User: How can a small protein grip a site that combines a strand's backbone hydrogen-bonding groups with aromatic rings and scattered charges? The target is a CBM-cenC domain-containing protein from the PVC group of bacteria, and the binder is a 65-residue minibinder.

Target: MKKLCWMAIVVAATTLSSWAAQDHSLTNASFESGNFDGWQMFGKHWRTSANMANEKYTDAHSGTMGAVNDVMPVDTDMMQDEWRGLFQSVRAKAGKEYIAGAWIKSMNTSSTESYVELQFLDKAGQVIKFVQSDFVTSDQDFTWVVTPPTEAPQGTESANVRGIVHMIGPVTNDPAYHIFDDFEFKRPEK

Starting binder: MRIFRRISREELEAIARARDLTSLRVLFPADPATGLDAIELSAANGDYLDAYYNAKTDVFYVPED

In silico complex, binder last:
Amino acid sequence: MKKLCWMAIVVAATTLSSWAAQDHSLTNASFESGNFDGWQMFGKHWRTSANMANEKYTDAHSGTMGAVNDVMPVDTDMMQDEWRGLFQSVRAKAGKEYIAGAWIKSMNTSSTESYVELQFLDKAGQVIKFVQSDFVTSDQDFTWVVTPPTEAPQGTESANVRGIVHMIGPVTNDPAYHIFDDFEFKRPEK
Amino acid sequence: MRIFRRISREELEAIARARDLTSLRVLFPADPATGLDAIELSAANGDYLDAYYNAKTDVFYVPED
Repeated sequence: MKKLCWMAIVVAATTLSSWAAQDHSLTNASFESGNFDGWQMFGKHWRTSANMANEKYTDAHSGTMGAVNDVMPVDTDMMQDEWRGLFQSVRAKAGKEYIAGAWIKSMNTSSTESYVELQFLDKAGQVIKFVQSDFVTSDQDFTWVVTPPTEAPQGTESANVRGIVHMIGPVTNDPAYHIFDDFEFKRPEK
Repeated sequence: MRIFRRISREELEAIARARDLTSLRVLFPADPATGLDAIELSAANGDYLDAYYNAKTDVFYVPED
């Protein structure tokens, strides 16, 4: 049985926390804990990117750890293998402008894409509005991938910061992989 | 880059009437975290609207502008 998700614990805790700490309190944003503490995940093949000898498809933007999704040639069921994500909920305040971003490295991406998504949620946990970064659709070294500055709509209680990998067609030779590191959730500079 | 706003079924139907979008299909199943289906409404003349749908709450998310 899975434990209570971090989102439920974070929501309960944020009713007791200061405003400034709540607005940019991503946990384990750089994956240097060596695990996915603070993150919820869906879809296949999430792993940490430990820098170990003789390991393929490992890398990190900072430190020694990142979060990797591998889209495998054996992932042939578009209805079940299509979506992969990791995310956290954080407090967000209606009327404030935010960005969400991460550094993304990708390889063999021709039938896959990745991006950062920022969702604004009401007190019932329903999405009111969301915004997506540009999609990573071709191979790249670590590049800053960020949502446009977006105002949290009226009714916003929290936000989901998400890293998404989407299989838009079959992967036919080597795995495609997308590495996320150093997530940020913050107000844009003026 | 796209921003998506939440609208009701009634609002979507009004958009569909104004643009003659008479067909709907699911492009991708919902992700399990948010339950949103990628959908496409289309017209005979080739116009289309790519959107998201939450079947649990019966609300739609459409691009701004």

Model: It has to cover the rings while giving partners to the polar groups it takes out of water. The starting binder pairs its first strand with target residues Ile128 to Gln132 and lays a loop across target Phe42, Trp83 and Phe87, beside Arg162. All structures and binding changes here come from a computational model's assessment of predicted interfaces, not from measurement.

User: With that binder as the parent sequence, what does Ala33→Pro do?

Model: Predicted affinity decreases. Proline touches target Phe42 and Phe87 as alanine does, but the binder shifts, and its Pro29 loses a backbone hydrogen bond to target Trp83. The rigid ring may bend the loop unfavorably.

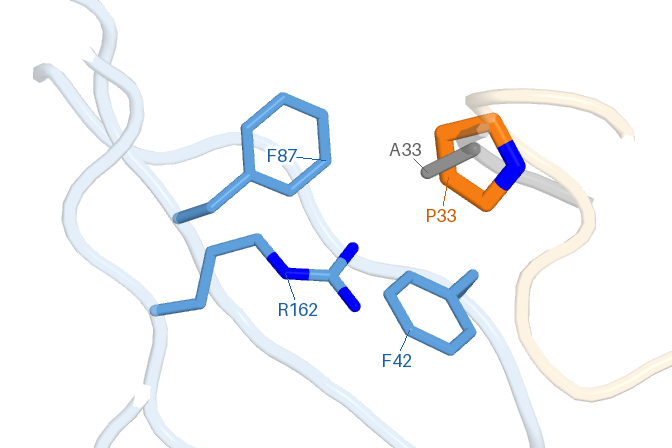
Binder Ala33→Pro, with the old side chain gray, the new one orange, and target Phe42, Phe87 and Arg162 blue. Here and below, any dashes link polar atoms that lie close in one sampled model; the text follows the consensus of the predictions, so the two can differ.

User: What about Met1→Tyr with Asp31→Phe?

Model: The modelled interface deteriorates, and the binder's placement becomes uncertain. In the parent sequence, Met1 rests on target Ser133, Asp134 and Pro148, while Asp31 forms a salt bridge with target Arg162. Phenylalanine cannot supply that charge, though either mutation could be responsible.

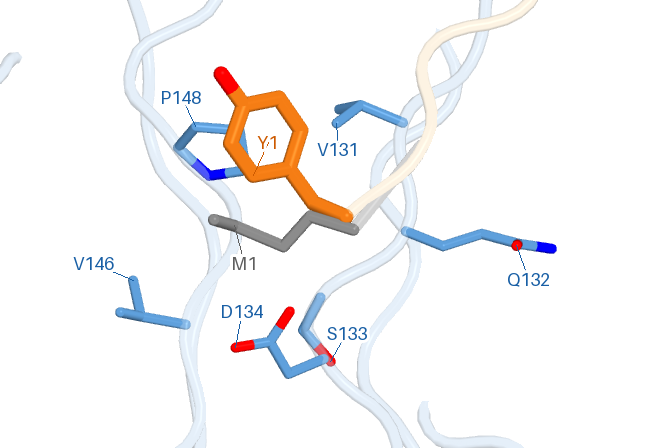
Met1→Tyr near target Ser133, Asp134 and Pro148.

User: And Arg5→Glu with Ala33→Thr?

Model: Predicted affinity decreases. Binder Glu5 forms a salt bridge with target Lys129 where arginine makes little contact, and Thr33 adds a hydrogen bond to target Arg162. Both look helpful, so the contacts do not explain the result.

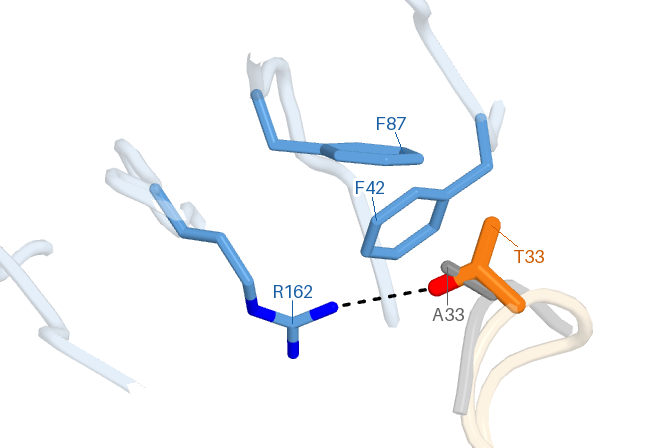
Ala33→Thr beside target Phe42, Phe87 and Arg162.

User: How does the design with Ile3→Leu and Arg6→Trp fare?

Model: Predicted affinity decreases sharply, and no reliable pose emerges. On the binder's first strand, Ile3 lies against target Lys129 and Val131, while Arg6 bonds to target Asp122 and the Val127 backbone. Altered branching or a bulky ring might upset the strand pairing.

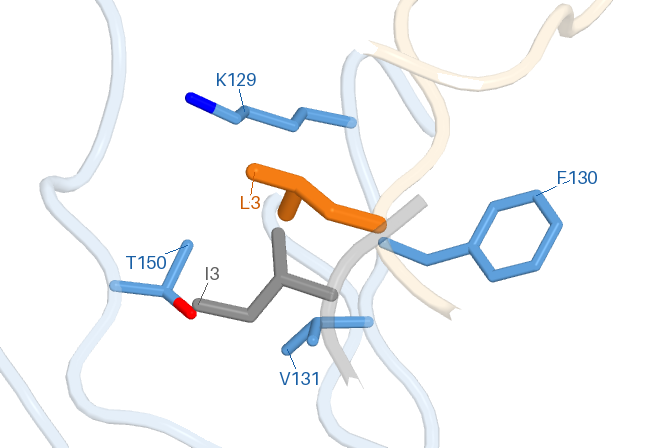
Ile3→Leu near target Lys129, Val131 and Thr150.

User: What happens with Met1→Gly and Leu36→Met?

Model: The modelled interface improves, and this design becomes the parent sequence. Binder Gly1 gives up side-chain packing but keeps its backbone hydrogen bond to target Asp134. Loop residue Met36 reaches target Val127 as well as Phe130. Its longer, flexible chain may fit better, but the two effects cannot be separated.

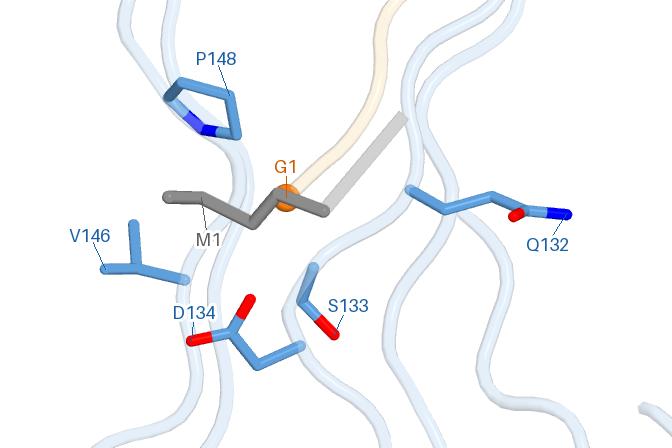
Met1→Gly beside target Ser133, Asp134 and Pro148.

User: What about Arg6→Ala with Asp31→Ser?

Model: Predicted affinity decreases. The short, neutral replacements lose the salt bridges to target Asp122 and Arg162, respectively, and the binder moves. One or both charge pairs probably help position it.

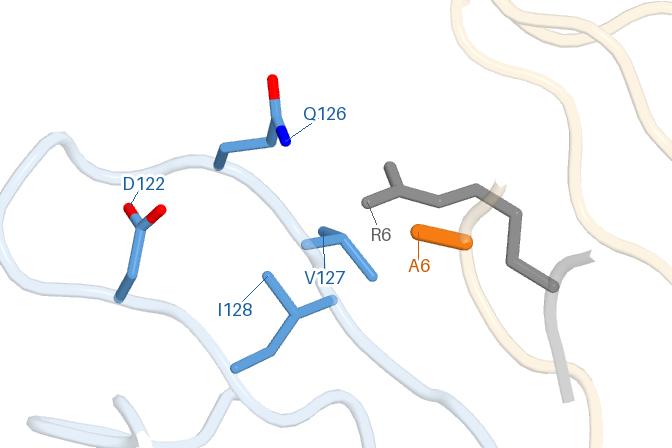
Arg6→Ala near target Asp122, Gln126, Val127 and Ile128.

User: And Arg2→Tyr with Pro32→Tyr?

Model: The modelled interface deteriorates markedly. Binder Tyr2 preserves the backbone pairing with target Gln132, but Tyr32 loses proline's contact with target Phe42, and the salt bridge from binder Asp31 to target Arg162 disappears. The loop mutation seems the likelier cause.

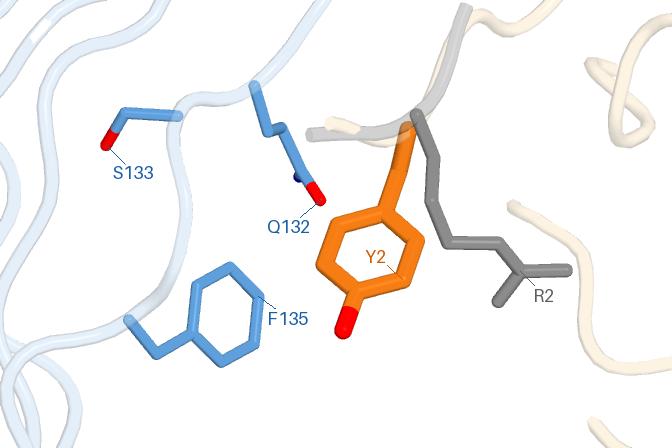
Arg2→Tyr beside target Gln132, Ser133 and Phe135.

User: What do Gly1→Ala and Phe4→Met do?

Model: Together they decrease predicted affinity, although Ala1 gains contact with target Ser133 and Pro148. Binder Met4 still meets target Phe130, but a flexible chain may cover that ring less well than another ring does. Binder Ile3 also loses touch with target Thr150.

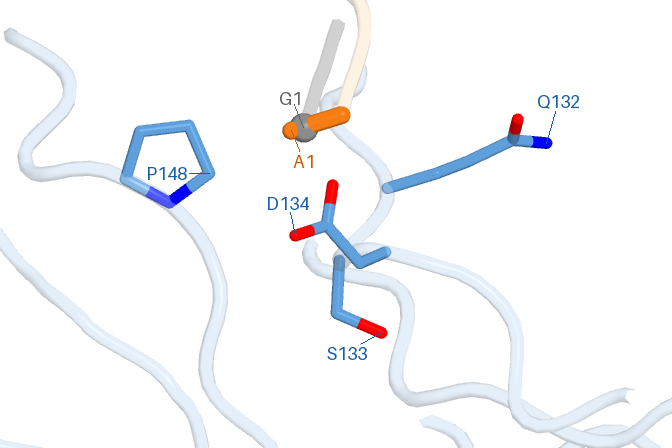
Gly1→Ala near target Ser133, Asp134 and Pro148.

User: How about Phe28→Tyr with Pro29→Ser?

Model: Predicted affinity is essentially unchanged, so the parent sequence stays. On the binder's second strand, Tyr28 adds contact with target Trp83, while neighboring Ser29 trades packing against target Met79 for a hydrogen bond to target Glu82. Binder Arg6 loses its salt bridge, so gains and losses may cancel.

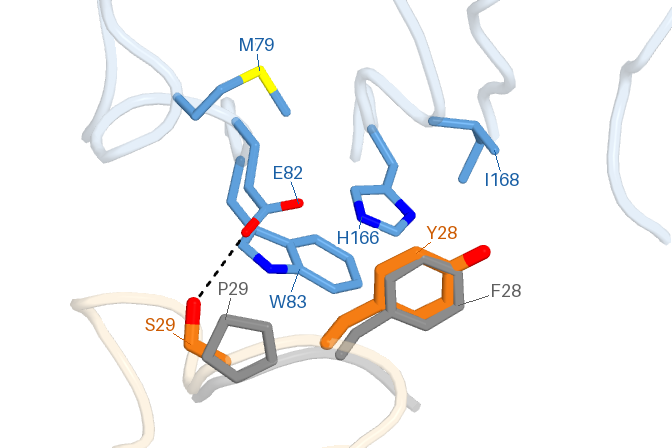
Phe28→Tyr and Pro29→Ser among target Met79, Glu82, Trp83, His166 and Ile168.

User: What does Tyr61→Lys do?

Model: Predicted affinity decreases steeply, and the binder cannot be placed with confidence. Tyr61, on its fifth strand, covers target Val127 and Phe130 and hydrogen-bonds to the Val127 backbone. Lysine presumably cannot reproduce that combination of flat surface and well-placed hydroxyl.

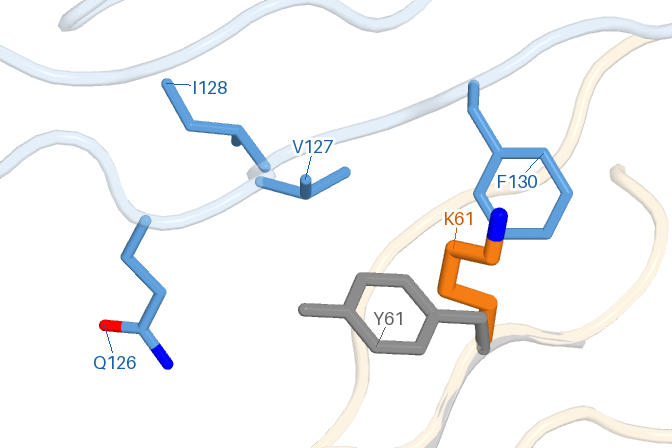
Tyr61→Lys, overlaid on the parent sequence's pose, near target Val127 and Phe130.

User: And Gly1→Lys with Phe28→Ile?

Model: The modelled interface deteriorates. Binder Lys1 only grazes the surface and loses the backbone hydrogen bond to target Asp134. Ile28 keeps target His166 but exchanges target Ile168 for Trp83. Either the missing bond or the missing ring could matter.

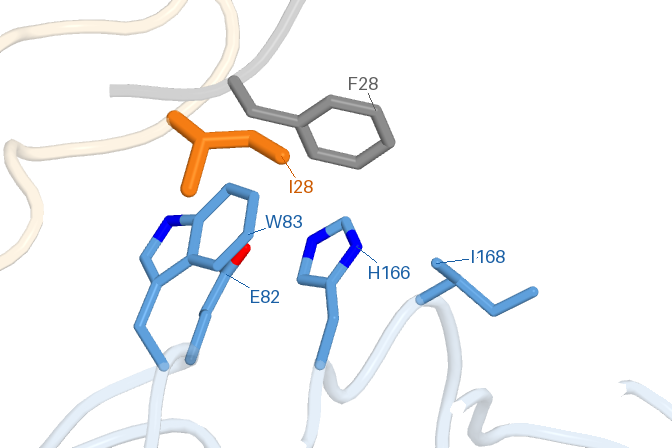
Phe28→Ile near target Trp83, His166 and Ile168.

User: What happens with Phe4→Ala and Arg5→Lys?

Model: Predicted affinity decreases. Binder position 5 stays positive and peripheral, which points toward position 4. Alanine retains backbone pairing and some contact with target Phe130, but a methyl group offers much less surface than a ring.

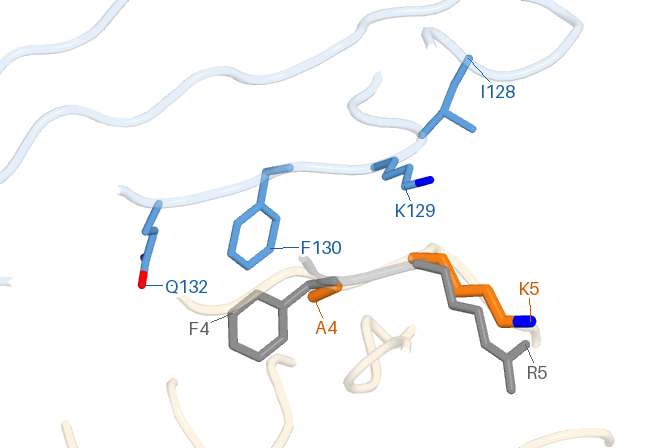
Phe4→Ala and Arg5→Lys along target Ile128, Lys129, Phe130 and Gln132.

User: What about Ala33→Gln?

Model: Predicted affinity increases greatly, making this design the parent sequence. Where alanine touches only target Phe42, glutamine also reaches Phe87 and hydrogen-bonds to Arg162. The gain comes despite binder Arg6 losing its salt bridge and Met36 leaving target Phe130. Threonine makes similar contacts in a less favorable double mutant, so the bond alone may not suffice. Glutamine's length plausibly lets it lie along the rings while presenting its amide at a better angle.

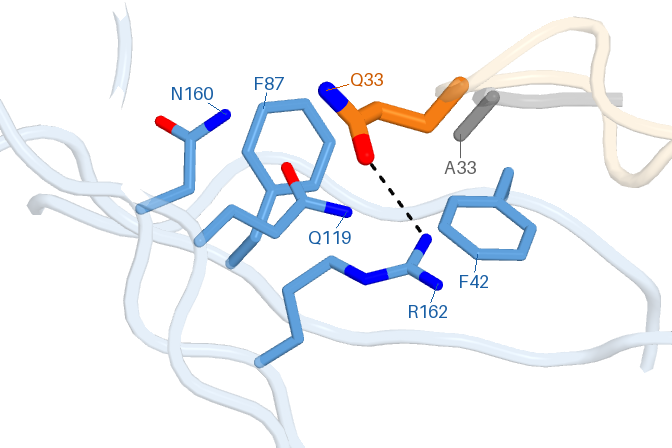
Ala33→Gln among target Phe42, Phe87, Gln119, Asn160 and Arg162.

User: How do Phe28→Tyr and Pro29→Ser behave in this background?

Model: The modelled interface holds roughly steady, and neither mutation is kept. Binder Tyr28 meets target Asp81, His166 and Ile168 just as phenylalanine does. Ser29 replaces packing against target Asp81 with a hydrogen bond, apparently an even exchange.

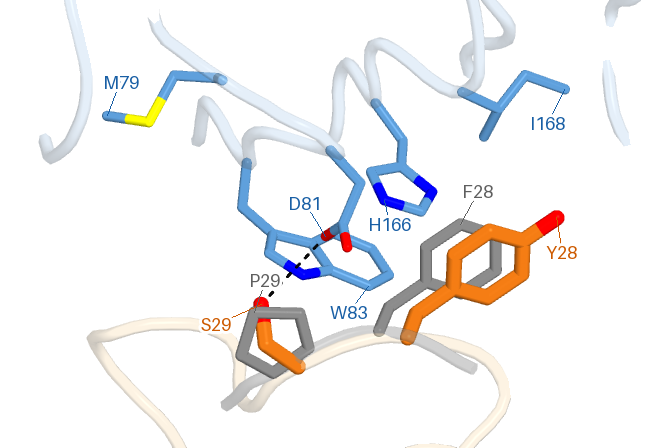
Phe28→Tyr and Pro29→Ser near target Asp81, Trp83, His166 and Ile168.

User: And Phe28→Tyr with Thr34→Ser?

Model: The modelled interface improves, and both mutations join the parent sequence. Tyr28 keeps target His166 and Ile168 but leaves Asp81, while Ser34, like threonine, only brushes target Gln119 and Arg162. Binder Pro29 gains contact with target Glu82, and Met36 regains target Phe130. The loop may settle better, though neither mutation can take sole credit.

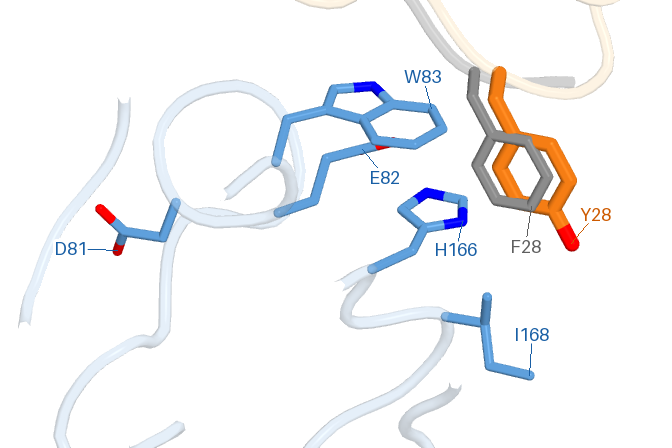
Phe28→Tyr beside target Asp81, Glu82, His166 and Ile168.

User: What do Phe4→Glu and Arg6→Leu do?

Model: They cause a large decrease in predicted affinity. Glu4 puts a charge against target Phe130, where shedding water is probably costly, and Leu6 lacks arginine's hydrogen bond to the target Val127 backbone. Binder Arg2 also loses its pairing with target Gln132, suggesting a loosened strand.

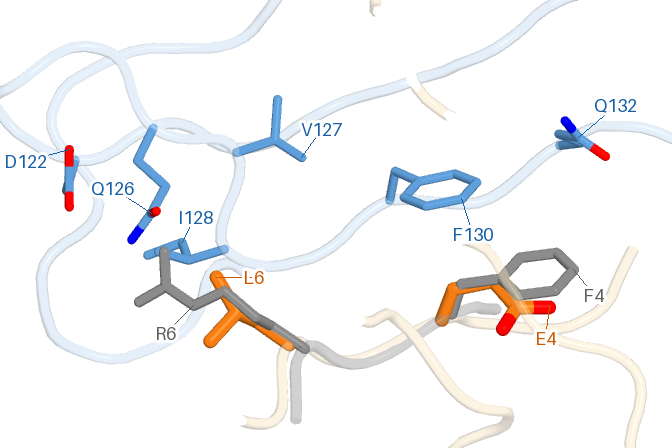
Phe4→Glu and Arg6→Leu along target Gln126, Val127, Ile128 and Phe130.

User: How about Pro32→Ile?

Model: The modelled interface deteriorates severely. Proline sits against target Phe42, whereas isoleucine finds no lasting contact, and binder Arg6 loses its backbone bond to target Ile128. Since isoleucine is also hydrophobic, proline's shape and backbone constraint are probably what count.

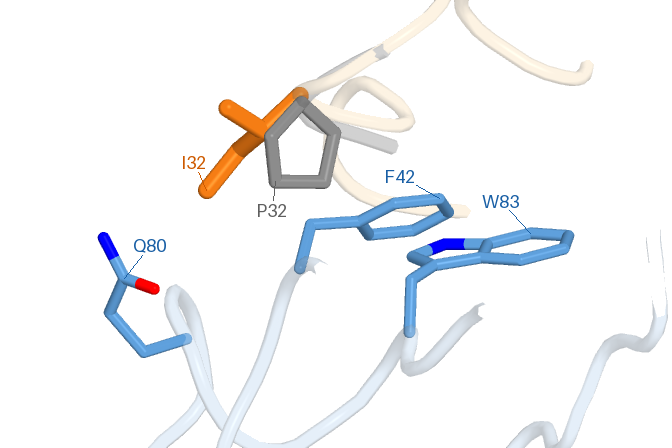
Pro32→Ile near target Phe42, Gln80 and Trp83.

User: And Arg5→Asp with Leu24→Val?

Model: Predicted affinity stays about level, and the parent sequence is retained. Binder Asp5 gains a salt bridge to target Lys129, while position 24 has no consistent target contact before or after. An ion pair at the rim may add little because water competes for both charges.

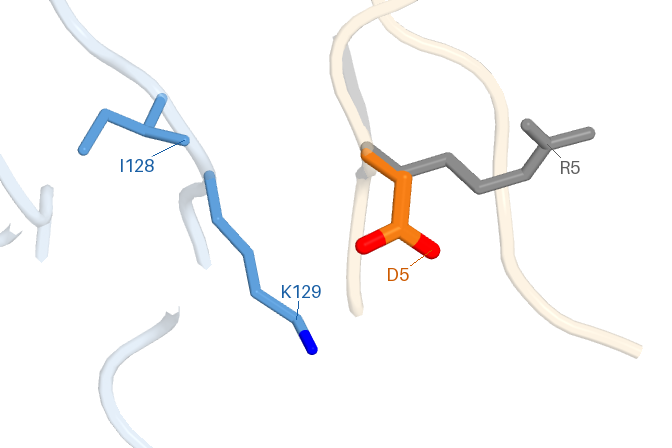
Arg5→Asp beside target Ile128 and Lys129.

User: Which design comes out best overall?

Model: It carries Met1→Gly, Phe28→Tyr, Ala33→Gln, Thr34→Ser and Leu36→Met. Its predicted affinity is far above the starting binder's, and its interface is confidently modelled.

Final binder: GRIFRRISREELEAIARARDLTSLRVLYPADPQSGMDAIELSAANGDYLDAYYNAKTDVFYVPED

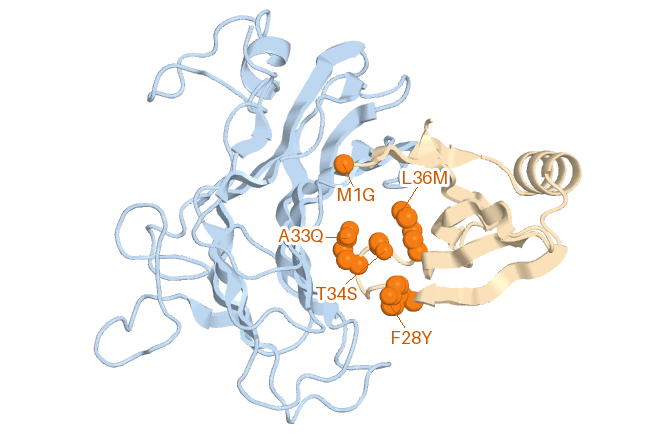
The final complex, with the target pale blue, the binder pale orange and side chains that differ from the start as orange spheres.

User: What does this target want from a binder?

Model: The predictions favor two anchors. One is a strand whose positions 2, 4 and 6 pair with the backbone of target Gln132, Phe130 and Ile128. Binder Phe4 and Tyr61 supply aromatic cover for target Phe130, while binder Arg6 and Tyr61 hydrogen-bond to the target Val127 backbone.

The other is a loop fitted to target Phe42, Trp83, Phe87 and Arg162. Here the favored binder has an acid at 31, proline at 32 and glutamine's long, neutral amide at 33, with an aromatic ring at 28 against target His166 and Ile168. Binder Gly1, Tyr28, Ser34 and Met36 are favored only as members of paired mutations.

The predictions argue against replacing binder Pro32, placing proline at 33, removing the rings at 4 or 61, or stripping the polar groups from 6 and 31. Designs that add a salt bridge from position 5 show no predicted benefit.